# Side-chain changes in a nanobody against TusA

The starting design is a 121-residue nanobody (VHH) for which modelling finds no reliable placement on its target, the bacterial sulfurtransferase TusA.

Target sequence: MQNNPEKNEIMYDDTLDCTGLYCPVPIFETRKKIDDMESGKILKLIADDPASEEDIGAWSKTTGNKLLKIEKDRDRFIFYIRKS

Starting design: QVQLVESGGGMVQPGGSLRLSCAASGFTIRGYLMSWVRRAPGKGPEWVSYIFPVGNDTDYADSVKGRFTISRDNAKNTLYLQMNSLKPEDTALYYCAREAGSEKPGDYDIWGQGTQVTVSS

Modelled complex:
């Protein structure tokens, strides 16, 4: 069993920047991007709509894509999503 | 250093209840997909439940659905597993675990030493 204290970062395969976009646009753009990715690949999604935290969480659960990590910065969220 | 420490295991009769705790240090559990995984005698690891990084969205293995509840307390940085209506087949070493963030599902990069749950008459 190996604990890695310096490895809190998630490697990602693609990015999508939805800053400045509001509901429902970030969900639509995320779906389009994930649909074009191979299974198992990880998307780094950046958004600043306050609704995005709940919306992306719900979308990930409903579609079966795994929300692995969220980083919260003052005015934006960073989501790491693995395509199922 | 990042660490997960499980507790709350023990011996219980069938139909009983236990609550497992998992104290995290070195990272904030709120931001990660966190799981409970168990290892029964002579068997490989079996996923039990996970909780999403934000909110209270959860999922469970079919074998525990309706009996087990995963939750977390962000102020205490602690993950919980409430286990009700326990059965002998729930006997296992229970680990909390953090998803590694790799392309491989079920690839955990941090887990504790586990806490033993034994269900017998």
């Amino acid at each position: 069993m190996q604990n890695n204290p310096e490895k809190n970062e998630i490697m990602y395969d693609d990015t999508l920047d939805c800053t400045g976009l509001y509901c429902p646009v970030p969900i639509f753009e995320t779906r389009k991007k994930i649909d074009d990715m191979e299974s198992g690949k990880i998307l780094k999604l950046i958004a600043d709509d306050p609704a995005s935290e709940e919306d992306i969480g719900a979308w990930s659960k409903t579609t079966g894509n795994k929300l692995l990590k969220i980083e919260k910065d003052r005015d934006r969220f960073i989501f790491y999503i693995r395509k199922s | 250093q990042v660490q997960l420490v499980e507790s709350g295991g023990g011996m219980v009769q069938p139909g009983g209840s236990l609550r497992l705790s998992c104290a995290a240090s070195g990272f904030t559990i709120r931001g990660y997909l966190m799981s409970w995984v168990r290892r029964a005698p002579g068997k490989g690891p079996e996923w039990v439940s996970y909780i999403f990084p934000v909110g209270n969205d959860t999922d469970y293995a079919d074998s525990v659905k309706g009996r087990f509840t995963i939750s977390r307390d962000n102020a205490k940085n602690t993950l919980y597993l409430q286990m009700n209506s326990l059965k002998p087949e729930d006997t296992a070493l229970y680990y909390c675990a953090r998803e590694a963030g790799s392309e491989k599902p079920g690839d955990y990069d941090i887990w504790g030493q586990g806490t033993q749950v034994t269900v017998s008459s």

All structures and binding effects here are computed, so experiments might show something different. Residues are numbered sequentially along each chain, not by an antibody convention. Each variant alters the current lead, the best binder so far, and is compared with it.

## G101→V

Binder G101, in the CDR3 loop, has no side chain and no contacts that can be assigned with confidence. The G101→V variant is predicted to be a far stronger binder than the start and becomes the current lead.

The valine rests against target I10, L68, K69 and Y80. This largely hydrophobic patch probably gives the loop an anchor.

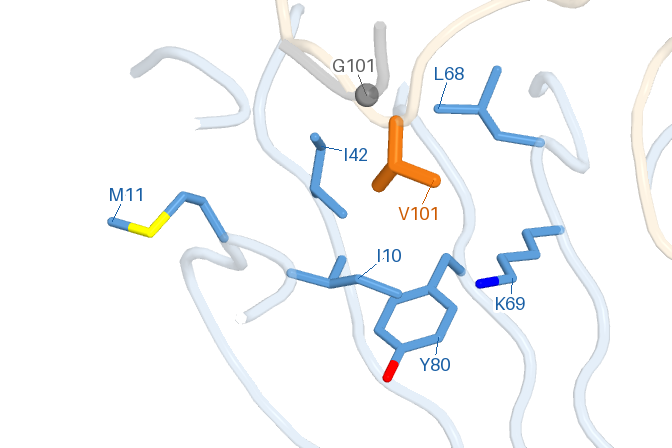
G101→V near target I10, L68, K69 and Y80, with the old residue in gray, the new side chain in orange and target residues in blue. Throughout, dashed lines are the polar contacts of just the one model drawn; the text follows the consensus of the predictions, so the two can differ.

## V101→S

Serine replaces the valine that touches target I10, L68, K69 and Y80. The binder bearing V101→S is expected to engage the target far less tightly, so valine stays.

The nanobody again lacks a reliable placement. A small, polar side chain seems unable to hold it on this patch.

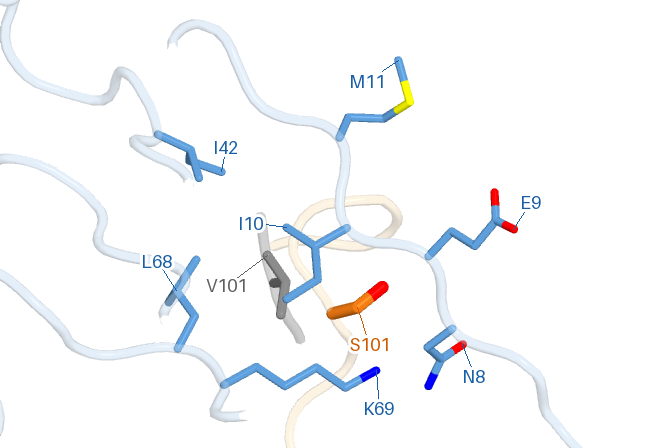
V101→S near target I10, I42, L68 and K69.

## G31→F and Y32→W

In CDR1, G31 forms a backbone-to-backbone hydrogen bond with target I70, while Y32 lies against target K69 and hydrogen-bonds to it. In predicted binding, G31→F with Y32→W is a large improvement, and both changes are carried forward.

F31 keeps the backbone bond and adds packing against I70. W32 still touches K69, without the hydrogen bond, and binder F52 now reaches target K66. Extra packing or a less flexible loop could contribute, but this comparison cannot separate the two changes.

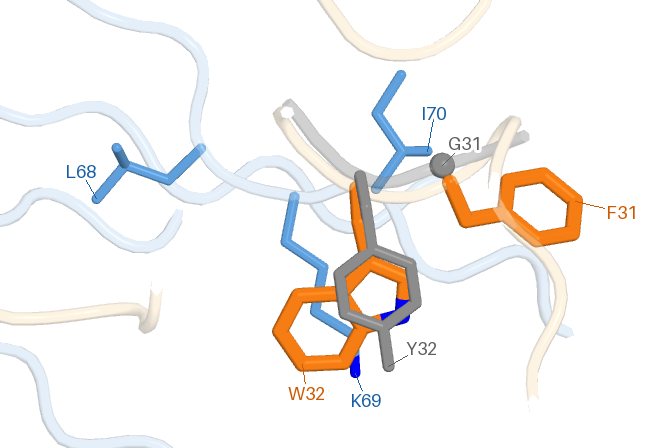
G31→F and Y32→W beside target L68, K69 and I70.

## F31→S and W32→Y

The rings of F31 and W32 meet target I70 and K69, respectively. Under F31→S and W32→Y, modelled binding is roughly preserved, and the lead is unchanged.

S31 keeps only the backbone bond, Y32 regains its hydrogen bond to K69, and binder T58 loses its backbone hydrogen bond to target K61. This variant differs from the previous lead only in having serine for glycine at position 31, which suggests that replacing the flexible glycine matters more than adding large rings.

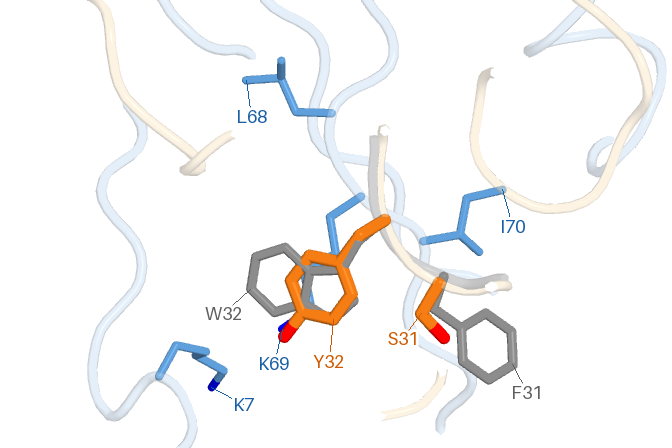
F31→S and W32→Y beside target K69 and I70.

## F31→G and P105→E

F31 lies against target I70, and P105 in CDR3 against target R82. The variant with F31→G and P105→E is predicted to bind less strongly and is set aside.

G31 retains the backbone bond but loses the packing. E105 forms salt bridges with target K66 and R82, and binder E99 also pairs with K66, while binder F52 and V101 lose some packing. A cost from glycine would fit the earlier variants, although neither change is tested alone.

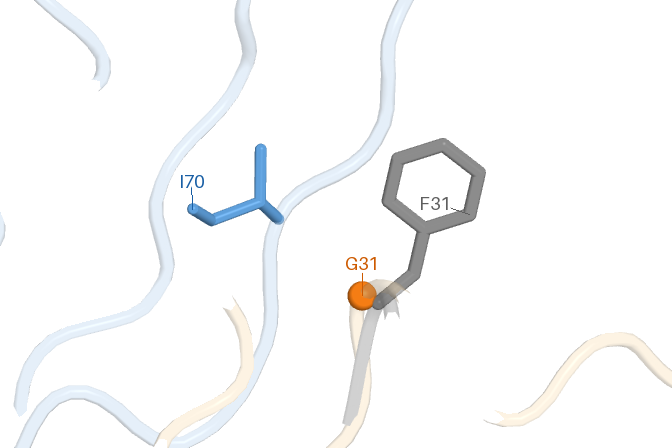
F31→G beside target I70.

## F52→Y and V101→W

F52 in CDR2 touches target S60, K61, K66 and L67, while V101 sits among target I10, I42, L68, K69 and Y80. With F52→Y and V101→W, affinity is estimated to be far lower than the lead's, and neither change is kept.

Y52 hydrogen-bonds to S60 and the backbone of target N65 and L67, but leaves K66. W101 touches only target I10 and M11. Tryptophan may be too large for the valine's site, though the tyrosine could share responsibility.

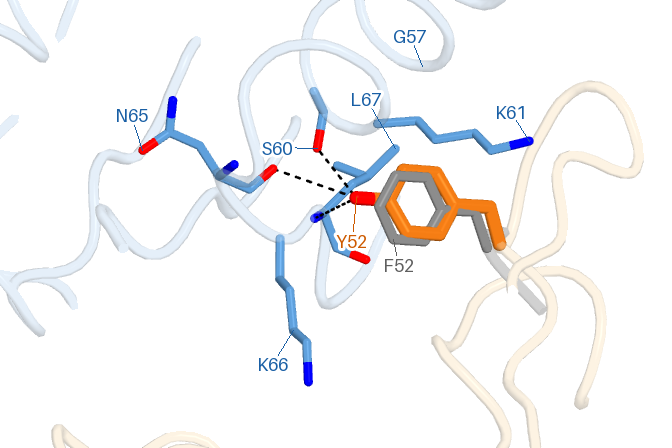
F52→Y near target S60, K61, N65, K66 and L67.

## V101→Q

Glutamine replaces the valine in its site among target I10, I42, L68, K69 and Y80. The V101→Q variant is modelled as a far weaker binder, so valine remains.

Q101 reaches only I10 and Y80, and binder E99 also loses contact with L68. As with serine, a polar side chain appears to be a poor match for this patch.

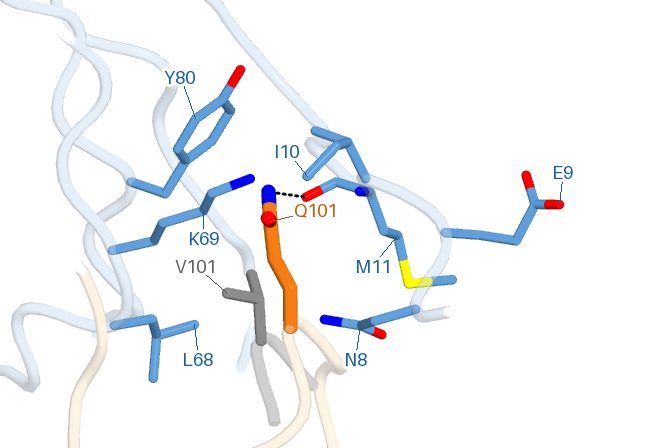
V101→Q near target I10, L68, K69 and Y80.

## F52→P

Proline takes the place of the ring that spans target S60, K61, K66 and L67. The binder bearing F52→P is predicted to engage the target about as tightly as the lead, which keeps F52.

P52 only grazes L67, but binder Y50 gains a hydrogen bond to K66 and binder P53 reaches target L68. Several other contacts are lost. The ring appears dispensable, perhaps because its neighbours compensate.

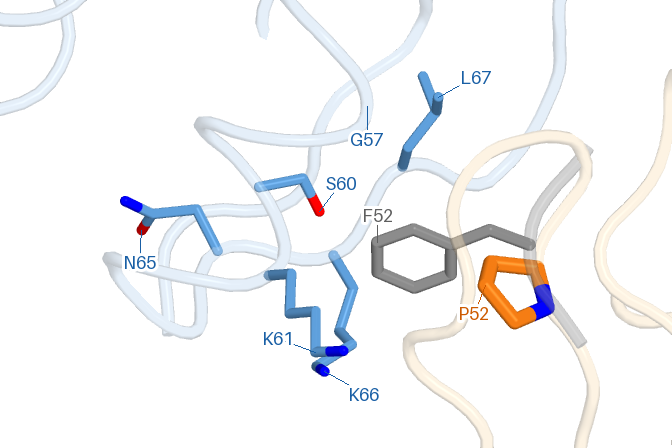
F52→P near target S60, K61, K66 and L67.

## P53→A

Binder P53, in CDR2, fits against target L67, K69 and I70. In computed binding, P53→A is a large step backward, and proline is retained.

Alanine touches only I70, and binder T58 loses its bond to target K61. The proline ring probably both covers this target strand and holds the loop in shape.

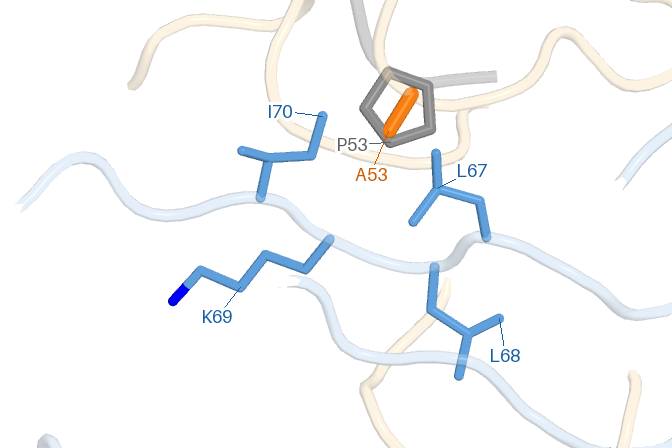
P53→A beside target L67, L68, K69 and I70.

## F52→E

This change puts a negative charge where phenylalanine meets target S60, K61, K66 and L67. Predicted binding under F52→E is impaired, and the lead stands.

E52 hydrogen-bonds to S60 and touches K66, but forms no salt bridge with either lysine. Binder P53, T58 and E99 also lose contacts. Stripping water from an unpaired charge may cost more than the new interactions return.

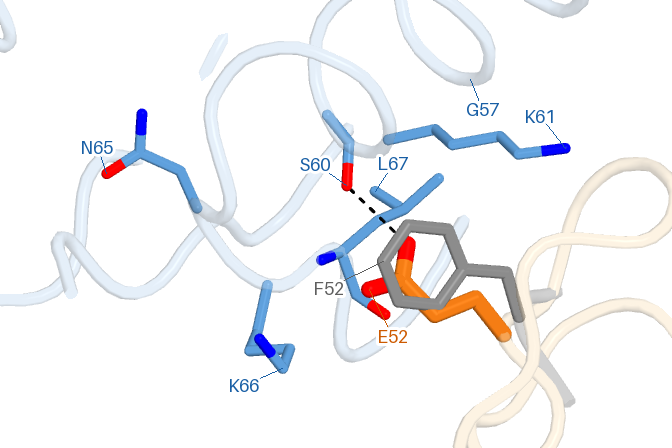
F52→E near target S60, K61, K66 and L67.

## V54→K

Binder V54, in CDR2, contacts target E53 and I70. The V54→K variant is expected to bind about as strongly as the lead and is not adopted.

Lysine stays against target E53 without forming a salt bridge, and the I70 contact disappears. That contact seems to contribute little.

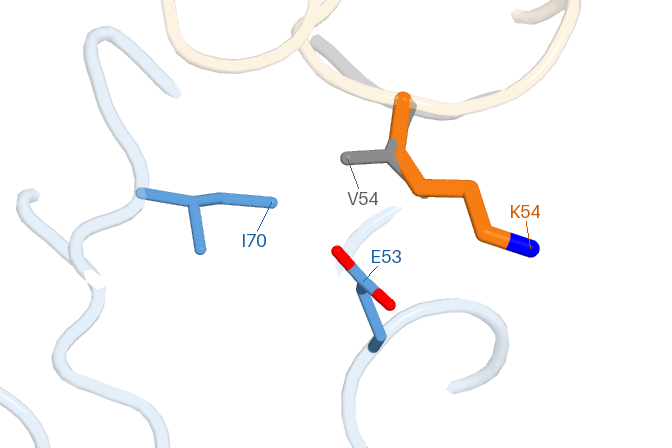
V54→K beside target E53 and I70.

## E103→Y

E103 in CDR3 touches target G40 and I42 and forms a salt bridge with target K41, although it lies near the like charge of target D13. The E103→Y variant's affinity is estimated to be lower, so glutamate stays.

Tyrosine lies against target M11, D13 and I42 and hydrogen-bonds to D13. The lost salt bridge apparently outweighs both these contacts and the relief of repulsion.

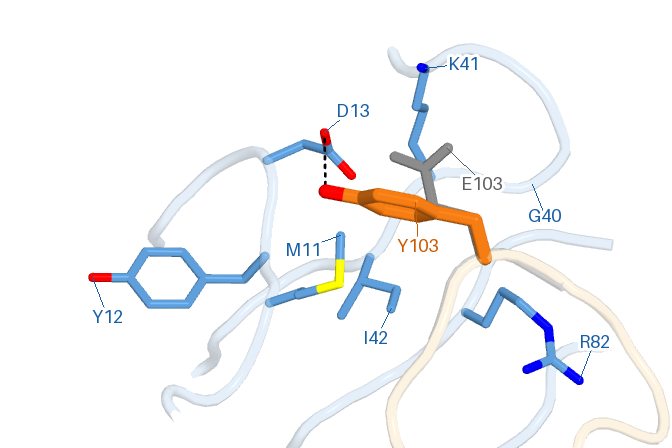
E103→Y near target M11, D13, G40, K41 and I42.

## F52→R

Arginine brings a positive charge to the site that phenylalanine occupies against target S60, K61, K66 and L67. The F52→R variant is predicted to be a far weaker binder and is dropped.

R52 touches only K61. Binder V54 gains some packing, while binder P53, T58 and E99 lose contacts. Position 52 seems to tolerate neither charge, and the nearby target lysines may make a positive one especially costly.

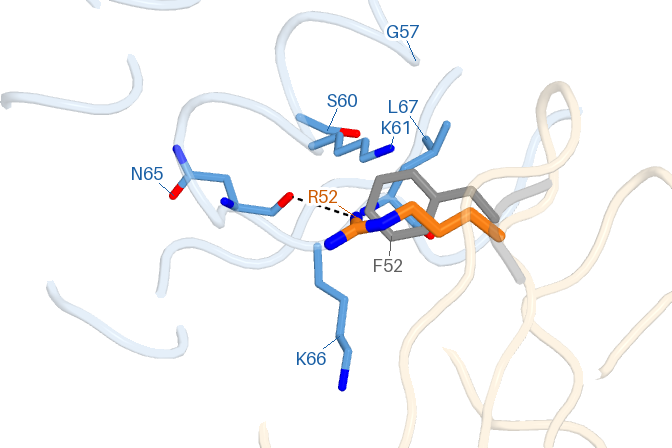
F52→R near target S60, K61, K66 and L67.

## V54→T and A100→V

Binder V54 meets target E53 and I70, whereas A100 in CDR3 only brushes target L68. With V54→T and A100→V, the modelled binder holds the target about as tightly as the lead, and neither change is carried forward.

T54 keeps the E53 contact alone, and V100 still scarcely reaches L68. Both positions appear to accept modest changes, unless opposing effects cancel.

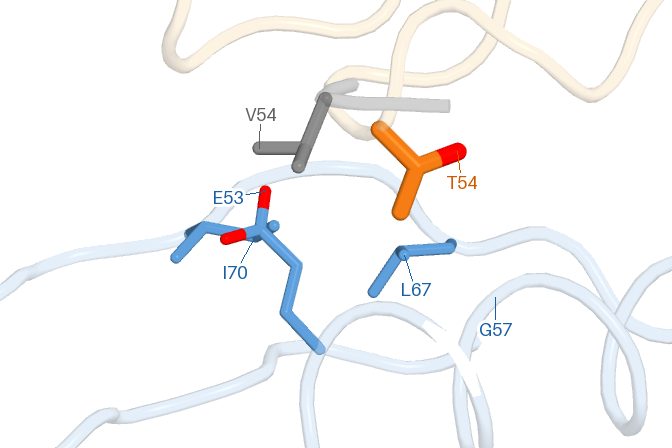
V54→T near target E53, G57, L67 and I70.

## P105→Q

Glutamine replaces the CDR3 proline that rests on target R82. In predicted binding, P105→Q is neither a clear gain nor a clear loss, so the lead keeps proline.

Q105 makes only marginal contact with target K66 and R82. Binder K104 gains a backbone hydrogen bond to R82, and binder E103 adds packing against target K41, which may offset the loss.

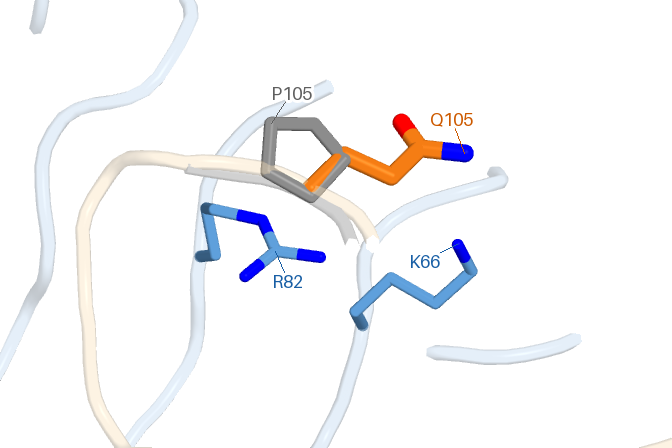
P105→Q beside target K66 and R82.

## D57→L

Binder D57, in CDR2, touches K61 on a target helix without forming a salt bridge. Computed binding under D57→L is improved, and this variant becomes the current lead.

Leucine covers both K61 and target G57, which binder V54 now reaches too. Binder P53 and V101 lose their contacts with target K69 and I42, respectively. Glycine leaves an open spot on the helix surface, and a nonpolar side chain probably fills it better than aspartate does.

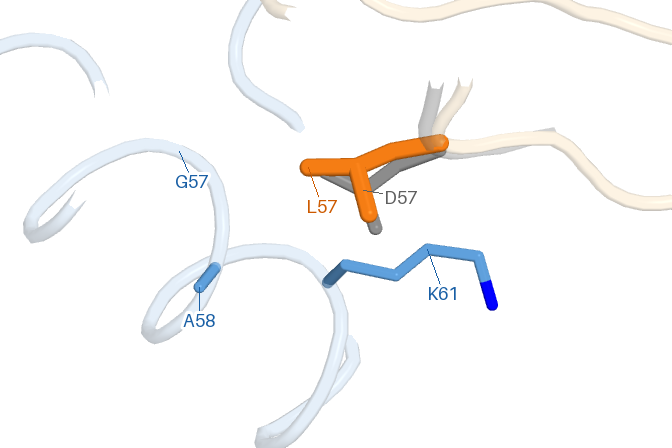
Binder D57→L beside target G57, A58 and K61.

## L33→W

L33 in CDR1 lies across target K66, L67 and L68, and its backbone hydrogen-bonds to that of L68. The L33→W variant is predicted to bind far less strongly, so leucine remains.

Tryptophan keeps the backbone bond but loses L67. Binder Y50 trades packing against K66 for a hydrogen bond, and binder F52 leaves K66 and L67. The larger ring likely crowds its neighbours off the strand.

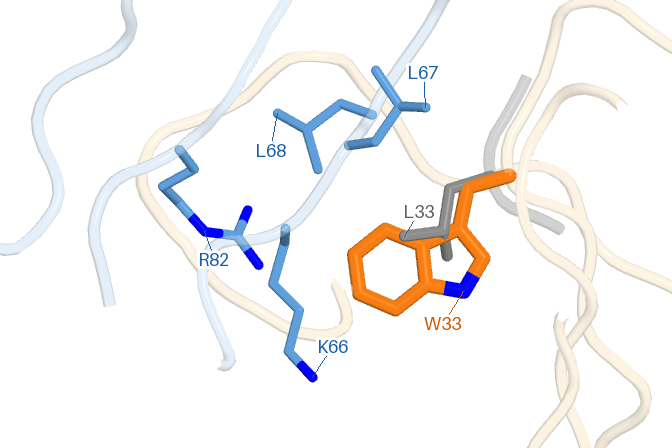
L33→W near target K66, L67, L68 and R82.

## The final design and what TusA asks of a binder

The best design overall is the D57→L variant, which also carries G31→F, Y32→W and G101→V. It has a confidently modelled interface and is predicted to bind far better than the start.

Final sequence: QVQLVESGGGMVQPGGSLRLSCAASGFTIRFWLMSWVRRAPGKGPEWVSYIFPVGNLTDYADSVKGRFTISRDNAKNTLYLQMNSLKPEDTALYYCAREAVSEKPGDYDIWGQGTQVTVSS

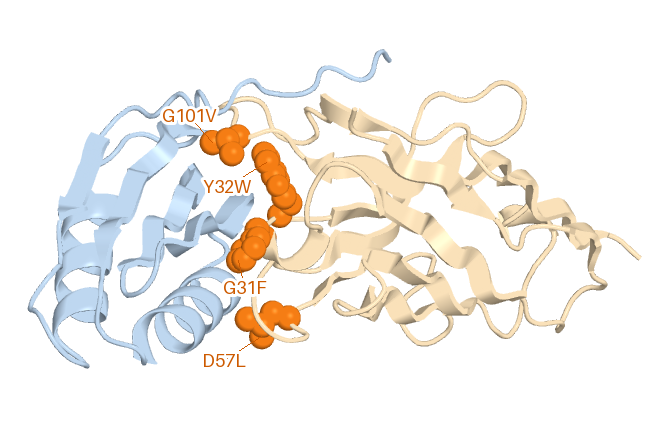
The final complex, with the target in pale blue, the binder in pale orange and the side chains that differ from the start as orange spheres.

The predictions favor a binder that covers the target strand from K66 to I70, with backbone hydrogen bonds from binder positions 31 and 33 and compact nonpolar side chains at L33, P53 and V101. Around this core, they favor leucine at binder position 57 against the target helix, glutamate at 103 opposite target K41, and probably a residue other than glycine at 31. Binder R30 and E99 add salt bridges to target E53 and R82, although no variant tests them. Binder positions 54, 100 and 105 appear more permissive.

The predictions disfavor polar side chains at binder position 101, either charge at 52, alanine at 53, and tryptophan at 33 and possibly 101. On this surface, a close nonpolar fit in the core appears to count for more than added bulk or extra polar contacts.